# Mutating a minibinder against a DksA/TraR zinc finger protein

The target is a zinc finger DksA/TraR C4-type domain-containing protein from Actinomycetota.

Target sequence: MEKSIKGASKGGTKSADSNRPNVAAVTIPPIADLSDEELDELSPEEFIVGQKELLASEREILLDQAANLKAEADRLAMDAEPGEVQFDEESGEGGTTTIDRERDLALAAQARAGVEEIDEAFRRINMGNYGVCENCKNPIPRARLRALPYAKLCVRCKAGGLSALR

Starting binder: DEDDEEEEKIFISLNVELLKMIRKMRKKIKDKDGDGESSPHKRRKLRSMFRNFLQLRRYFLNDDD

Computed backbone of the complex, before any changes:
């Protein structure tokens, strides 16, 4: 009954050298995981590669969710009998399949509008003017572009609202 | 000026977290589909998280519209 050998191997020297993950040698880690200092140290080419990965990843999520919302709306349309109220724990009363379907379709449309904005950001990359504030023409900080790879304004111009007045 | 930068860091953190949660929930739903049908509760929760993500996204973008 005493043959639990699990404790004996951890002192064993798995020689797990974890000072440096080998992954860093080939690909840029998710750019969102970099410190601001590491982000600023990227070459322009490395930064653009990371931004393209962020844009593609978010684009895929938006498309996937738009498709899922559309499929849910279609499912609700199949079950739309006027006399039955769909069970719904979260959104309170409103309670008809028609309302839920319209909500799903509106979210799907918003998601597809987001895809269009991401495709515009890809065009700015291809044209070479990615990362330039459309209002003040200064570079948008890399930290902001990391969070919002589709951003067209720096945080000050966005916060100022009517940039023509300022 | 520092207030603008700190505010942006907060929103960056929220955006990253929302995307991570959405990815994680998508994987859970897909695993259930392979094993059976996905839970209506999980799909509804994913819809709610996705709506919050879109609202946060619009905050960053629609100020110029």
């Amino acid at each position: 009954m005493e043959k639990s050998i699990k404790g004996a191997s951890k002192g064993g020297t798995k020689s797990a050298d974890s000072n440096r993950p080998n992954v860093a040698a080939v690909t840029i880690p998710p750019i969102a995981d970099l410190s601001d200092e590491e982000l600023d140290e990227l070459s322009p080419e490395e930064f653009i590669v990371g931004q393209k990965e962020l844009l593609a990843s978010e684009r895929e999520i938006l498309l996937d969710q738009a498709a899922n919302l559309k499929a849910e709306a279609d499912r609700l349309a199949m079950d739309a009998e006027p006399g039955e109220v769909q069970f719904d724990e979260e959104s309170g009363e409103g309670g008809t399949t028609t309302i839920d379907r319209e909500r799903d379709l509106a979210l799907a449309a918003q998601a597809r509008a987001g895809v269009e904005e991401i495709d515009e950001a890809f065009r700015r990359i291809n044209m070479g003017n990615y990362g330039v504030c459309e209002n003040c023409k200064n570079p948008i900080p890399r930290a902001r572009l990391r969070a919002l790879p589709y951003a067209k304004l720096c945080v000050r111009c966005k916060a100022g609202g009517l940039s023509a007045l300022r | 000026d520092e207030d603008d930068e700190e505010e942006e860091k907060i929103f960056i953190s929220l955006n990253v977290e929302l995307l991570k949660m959405i990815r994680k929930m998508r994987k859970k739903i897909k695993d259930k589909d392979g094993d059976g049908e996905s839970s209506p509760h999980k799909r509804r929760k994913l819809r709610s998280m996705f709506r919050n993500f879109l609202q946060l996204r619009r905050y960053f973008l629609n100020d110029d519209d």

Nothing here is measured: all structures and binding effects are computational predictions.

## E8I + F50M

Can you tell me whether E8I + F50M binds better or worse than the starting design?

Prediction: Worse, with no reliable pose. The starting binder's Glu8 pairs with target Arg144, and its Phe50 sits among target Leu62, Gln65, Leu69 and Ala111. Losing either the charge or the ring could be responsible.

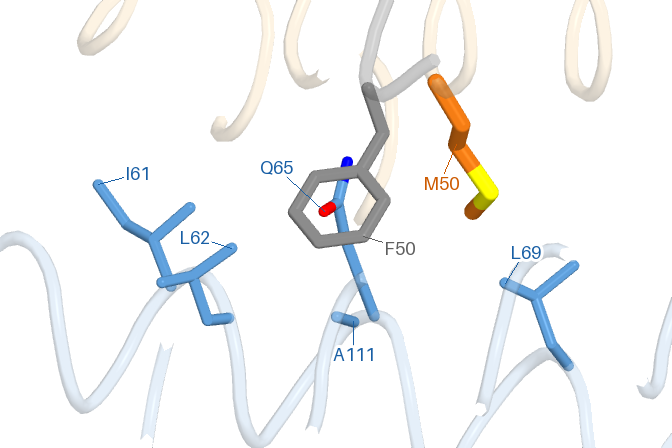
F50M near target Leu62, Leu69 and Ala111, with the old side chain gray, the new orange and target residues blue. In every panel, a dashed line is a polar contact in that particular model; a bond that most other predictions lack is treated as absent in the text.

## R44Y + F50Q + F60D

Would you expect R44Y + F50Q + F60D to destabilise the complex?

Prediction: Yes, probably, and the pose is uncertain. Binder Arg44 originally hydrogen-bonds to target Ser91, while binder Phe60 touches target Leu148 and Lys158. Polar replacements for both phenylalanines plausibly suit their greasy neighbours poorly.

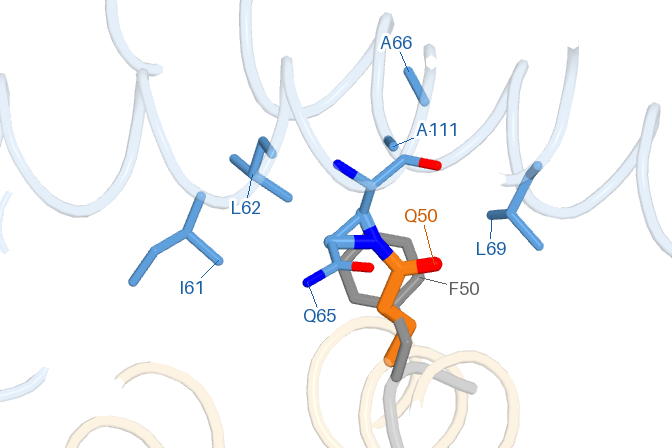
F50Q near target Leu62, Gln65 and Leu69.

## R51P + R57K

Would R51P + R57K be a step backward?

Prediction: Yes, binding worsens and no dependable pose emerges. The starting binder's Arg51 contacts target Leu107, and its Arg57 bridges target Glu58 and Glu117. Proline may disrupt the second helix, though its effect is not isolated.

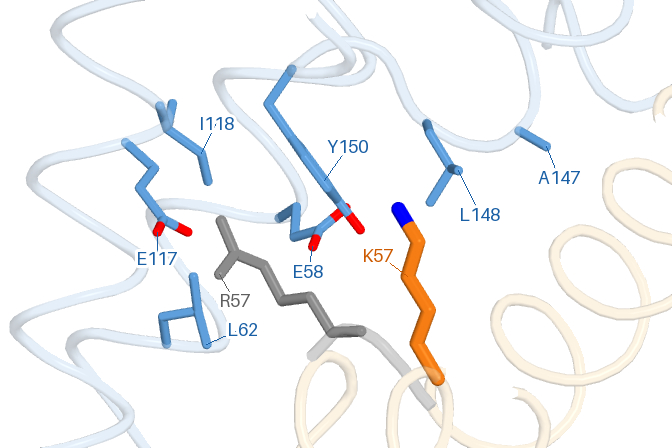
R57K overlaid on the earlier pose, near target Glu58, Glu117 and Tyr150.

## N15W + F60D

Does N15W + F60D compromise binding?

Prediction: Yes, it does, leaving the placement unresolved. Binder Asn15 originally hydrogen-bonds to the backbone of target Ala147. Bulky tryptophan may fit badly there, or aspartate may be unwelcome beside target Leu148.

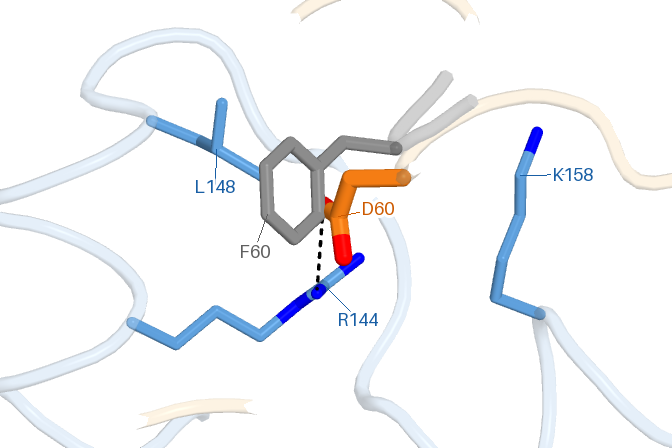
F60D near target Arg144, Leu148 and Lys158.

## R26Q + F60L

If the binder carried R26Q + F60L, would binding get stronger?

Prediction: Yes, much stronger. In the binder's first helix, Gln26 trades arginine's salt bridge to target Asp64 for hydrogen bonds to Asp64, Gln65 and the Ile61 backbone. Binder Leu60 has no stable contact, but the pose shifts and binder Lys30 pairs with target Asp64. Glutamine's ability to both donate and accept hydrogen bonds may help. Both mutations enter the running best.

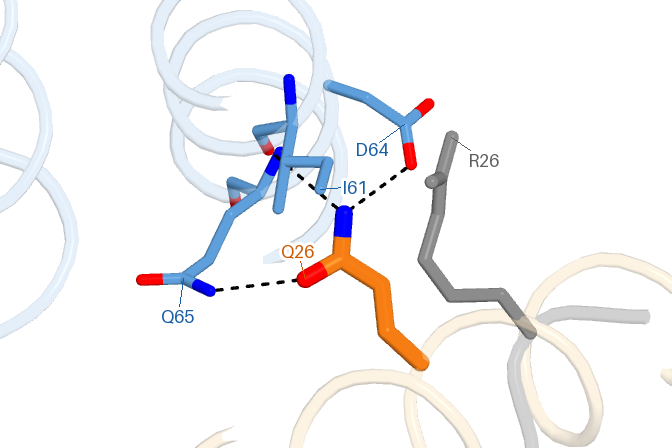
R26Q near target Ile61, Asp64 and Gln65.

## E8M + N52E

Does E8M + N52E bind better or worse than the running best?

Prediction: Far worse. Binder Met8 touches target Val155 and Lys158 but cannot pair with Arg144. Binder Glu52 loses asparagine's hydrogen bond to target Arg103, and the pose moves. Either loss could matter.

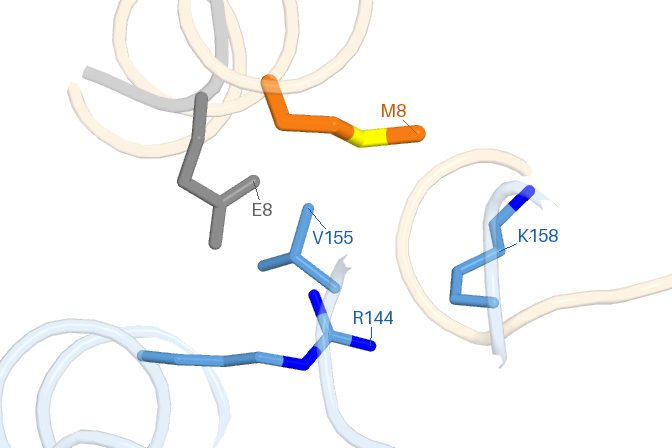
E8M near target Arg144, Val155 and Lys158.

## R47E + N52E

Would you expect R47E + N52E to destabilise the complex?

Prediction: Yes, severely. Binder Arg47's salt bridge to target Glu72 gives way to a glutamate near target Asp64, suggesting repulsion. Binder position 52 again loses target Arg103, so charge reversal may be only part of the cost.

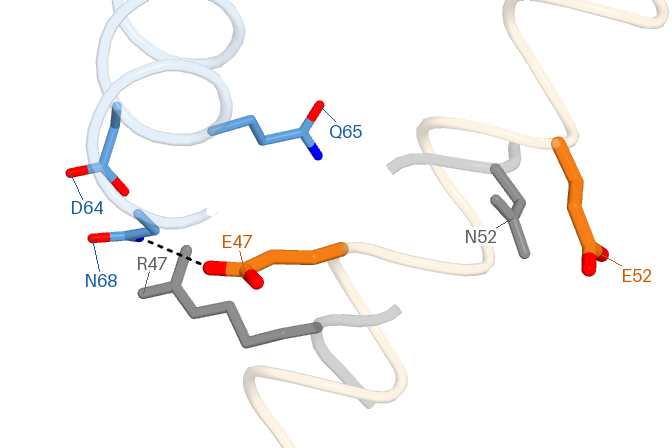
R47E + N52E near target Asp64, Gln65 and Asn68, with the old binder overlaid on the new pose.

## I12V + L19R + I22L

Would I12V + L19R + I22L set this binder back?

Prediction: Yes, binding worsens. Binder Arg19 gains a salt bridge to target Glu58, but binder Val12 retains only target Ala147, losing Ala143 and Arg144. Binder position 22 loses a faint contact with target Gln65. Reduced packing may outweigh the new bridge.

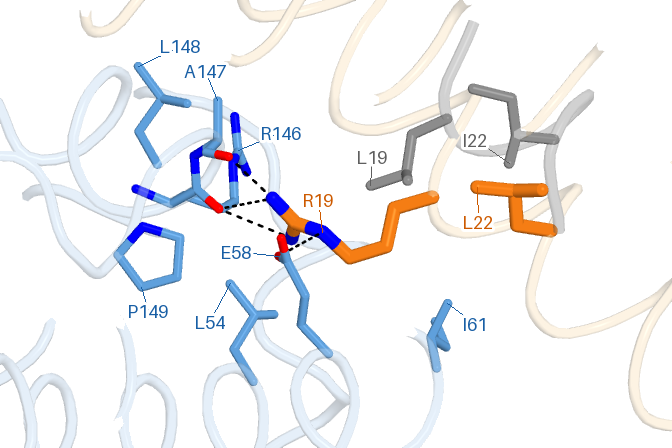
L19R + I22L near target Glu58, Ile61, Arg146 and Ala147.

## L19Y + R51K

Does L19Y + R51K compromise binding relative to the running best?

Prediction: Yes, badly. Binder Tyr19 only grazes the target around Glu58. Binder Lys51 keeps salt bridges to target Glu72 and Asp104 but loses Asp100, perhaps because lysine spans fewer partners than arginine.

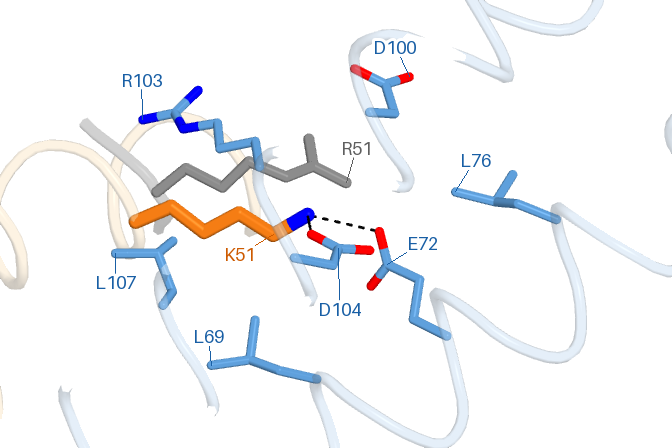
R51K near target Glu72, Asp100, Asp104 and Leu107.

## R23G + R47K + N62F

With R23G + R47K + N62F, would binding get stronger?

Prediction: No, much weaker, with no trustworthy pose. Glycine removes the binder side chain contacting target Glu58 and Ile61 and may loosen the helix. Binder Arg47, which engages target Asn68 and Glu72, is also replaced, while binder Asn62 has no steady contact to lose.

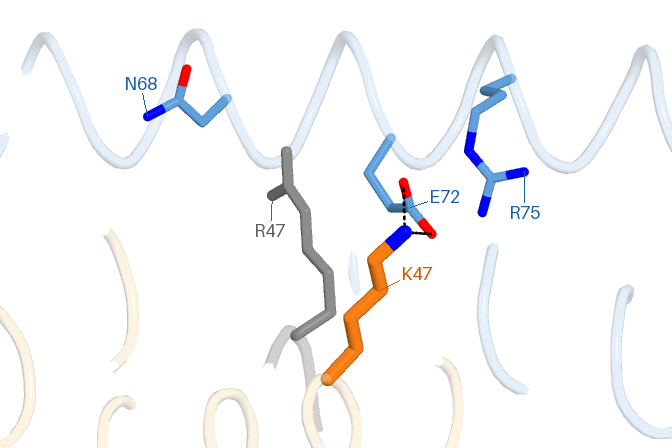
R47K near target Asn68, Glu72 and Arg75.

## L61G + D65E

Can you tell me whether L61G + D65E binds better or worse?

Prediction: Worse. Binder Leu61 rests on target Leu148, whereas glycine only skims that surface. The binder's terminal residue 65 has little contact either way, so lost hydrophobic packing is the likelier cause.

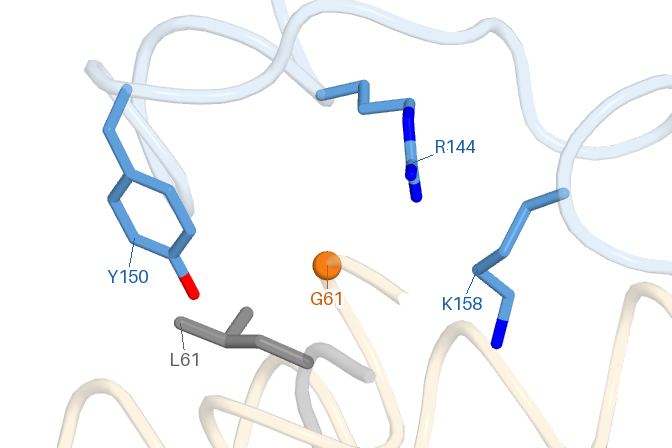
L61G near target Arg144, Tyr150 and Lys158, with the old binder overlaid on the new pose.

## N15F + L19R + R57K

Would you expect N15F + L19R + R57K to destabilise the complex?

Prediction: No, it is likely stabilised. Three marginal binder positions engage as the pose shifts: Phe15 packs against target Leu148, Arg19 pairs with target Glu58, and Lys57 pairs with target Glu117 and leans on Tyr150. L19R and R57K each appear in an earlier losing candidate, so context seems important. All three join the running best.

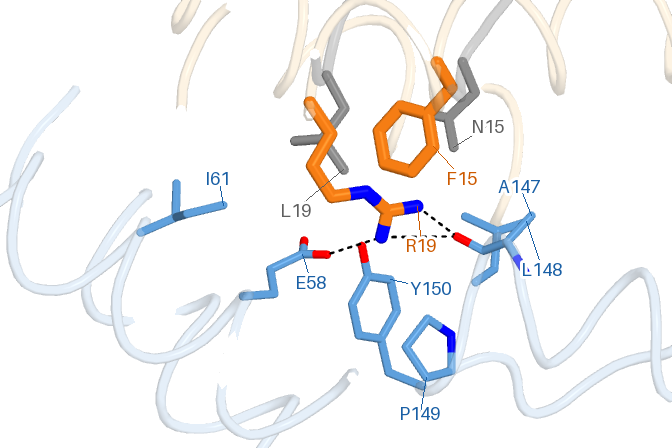
L19R + N15F near target Glu58, Ile61, Ala147 and Leu148.

## I12V + F53M + L54A

Would I12V + F53M + L54A be a step backward?

Prediction: Yes, binding worsens. Binder Val12 withdraws from target Ala147, binder Ala54 from target Gln110, and binder Met53 loses the ring's light contacts. Smaller side chains may leave the interface underfilled.

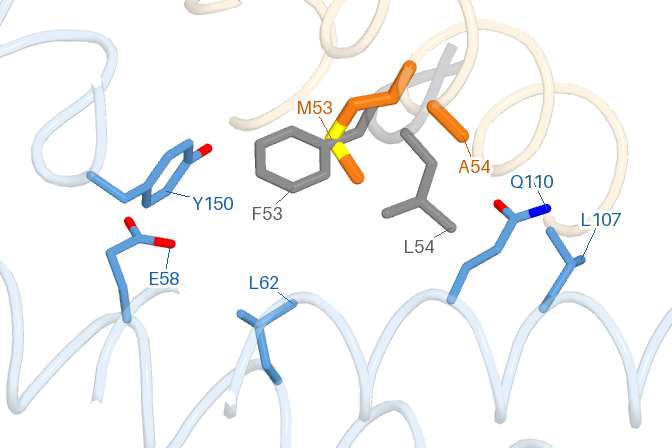
L54A + F53M near target Glu58, Gln110 and Tyr150.

## R43W + L46F + R47N

Does R43W + L46F + R47N compromise binding?

Prediction: Yes, it does. Binder Trp43 and Asn47 contact target Asn68 and Gln65 respectively, but give up salt bridges to Glu72 and Asp104. Binder Phe46 meets target Gln65 just as leucine does. This acidic region appears to prefer positive partners.

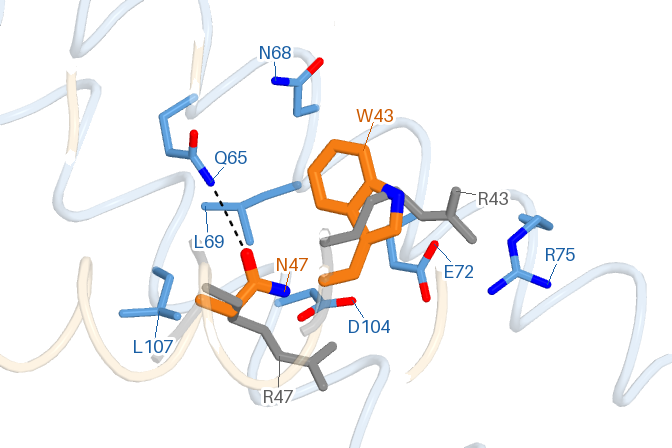
R47N + R43W near target Gln65, Asn68, Glu72 and Asp104.

## E8N + F15H

If the binder carried E8N + F15H, would binding strengthen?

Prediction: No, it would weaken. Binder Asn8 loses both the salt bridges to target Arg144 and Lys158 and the packing against Val155. Binder His15 still touches target Leu148, though its more polar ring may suit leucine less well.

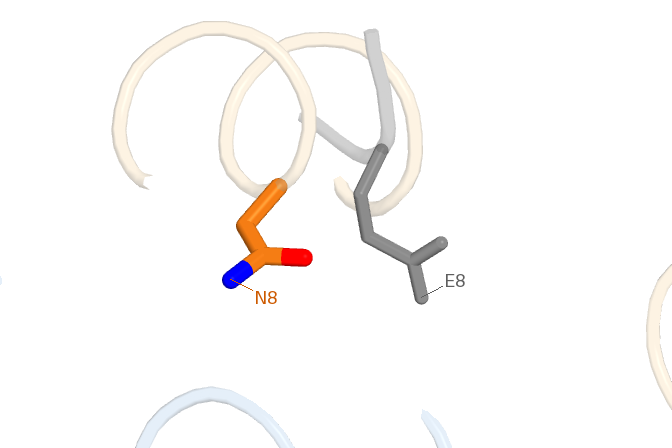
E8N with the old binder overlaid on the new pose, and no target residue near enough to draw.

## F15W + Q26K

Does F15W + Q26K bind better or worse than the running best?

Prediction: Far worse. Binder Trp15 keeps target Leu148 and adds Ala147. Binder Lys26 pairs with target Glu60 but abandons the hydrogen bonds to Ile61 and Gln65, while binder Arg23 loses Glu60. The new bridge may merely displace an old one, though tryptophan's bulk could also contribute.

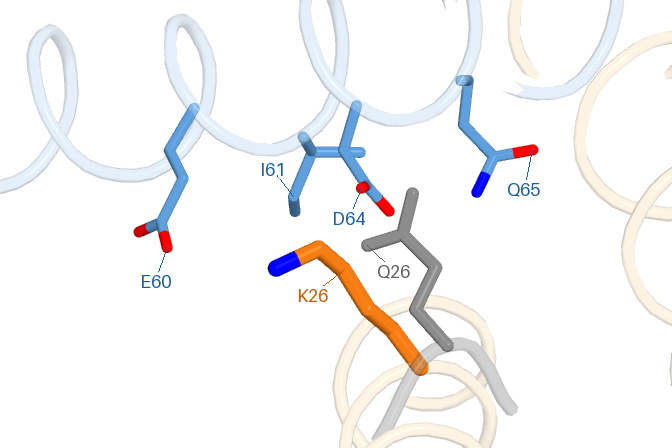
Q26K near target Glu60, Ile61, Asp64 and Gln65.

## E8L + L54S

Would you expect E8L + L54S to destabilise the complex?

Prediction: No, stability likely stays about the same. Binder Leu8 loses both salt bridges but keeps target Val155, and binder Ser54 only brushes target Gln110. Neither the bridges nor the Gln110 packing seems essential here. The running best is unchanged.

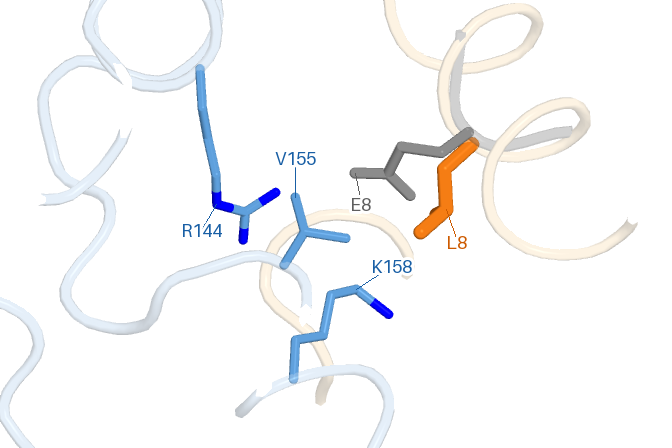
E8L near target Arg144, Val155 and Lys158.

## R19K + N62Y

Would R19K + N62Y be a step backward?

Prediction: No, a step forward, and both mutations are kept. Binder Lys19 retains target Glu58 and Ile61 but loses the hydrogen bond to Ala147. In the binder's tail, Tyr62 exchanges a hydrogen bond to target Lys158 for glancing contacts. These contacts do not explain the gain.

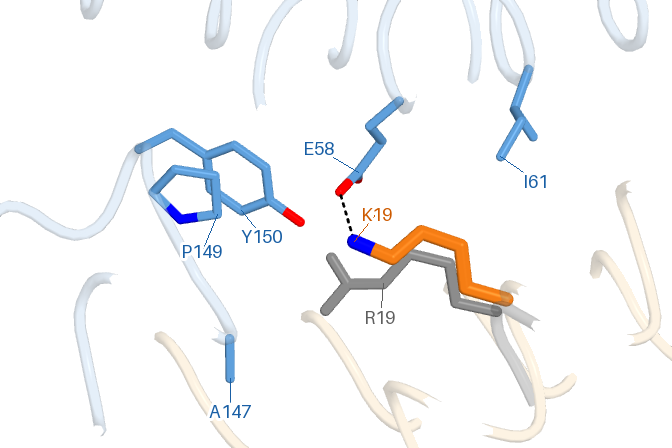
R19K near target Glu58, Ile61 and Ala147.

## D4E + L61F

Does D4E + L61F compromise binding relative to the running best?

Prediction: Yes, severely. Binder Phe61 touches the same target residues as leucine (Leu148, Tyr150 and Ala151), and binder position 4 loses only faint contacts. Farther away, binder Arg23 loses its bridges to target Glu60 and Asp64. The ring may nudge the binder out of place, but the local contacts leave the drop unexplained.

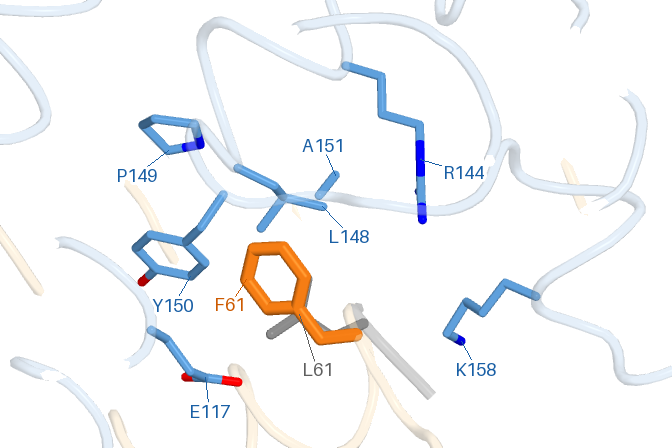
L61F near target Leu148, Tyr150 and Ala151.

## What this target wants

The best design carries N15F + L19K + R26Q + R57K + F60L + N62Y. It has a confidently modelled interface and is predicted to bind far better than the start.

Final binder: DEDDEEEEKIFISLFVELKKMIRKMQKKIKDKDGDGESSPHKRRKLRSMFRNFLQLKRYLLYDDD

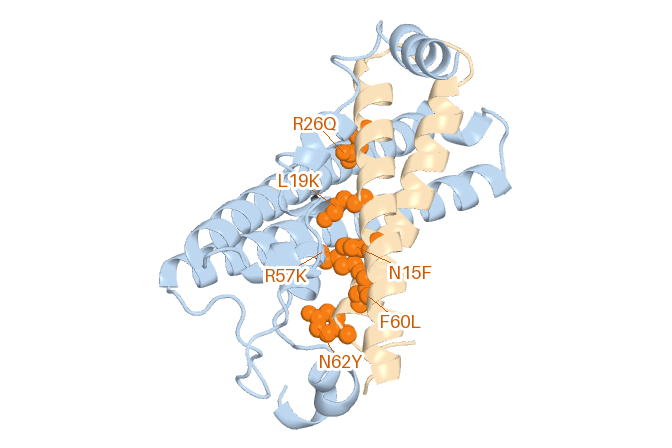
The final complex, with the target pale blue, the binder pale orange and the mutated side chains as orange spheres.

The predictions favor hydrophobic side chains at two sites. Binder Phe50 lies among target Leu62, Leu69 and Ala111, while binder Ile12, Phe15, Val16, Leu60 and Leu61 cover the surface around target Ala147, Leu148 and Tyr150.

They also favor positive charges facing the target's acids: binder Lys19 with Glu58, Arg23 with Glu60 and Asp64, Lys30 with Asp64, Arg43 with Glu72, Arg47 with Asp104, and Lys57 with Glu117. Binder position 26 does best with neutral glutamine, which hydrogen-bonds to target Ile61 and Gln65. Binder Glu8 pairs with target Arg144, although leucine appears tolerable there.

The predictions argue against replacing binder Phe50, Arg47 or Arg51, shrinking Ile12, resizing Leu61, or placing tryptophan at 15, glutamate at 52 or aspartate at 60. Every candidate combines mutations, so these preferences remain inferences about the individual positions.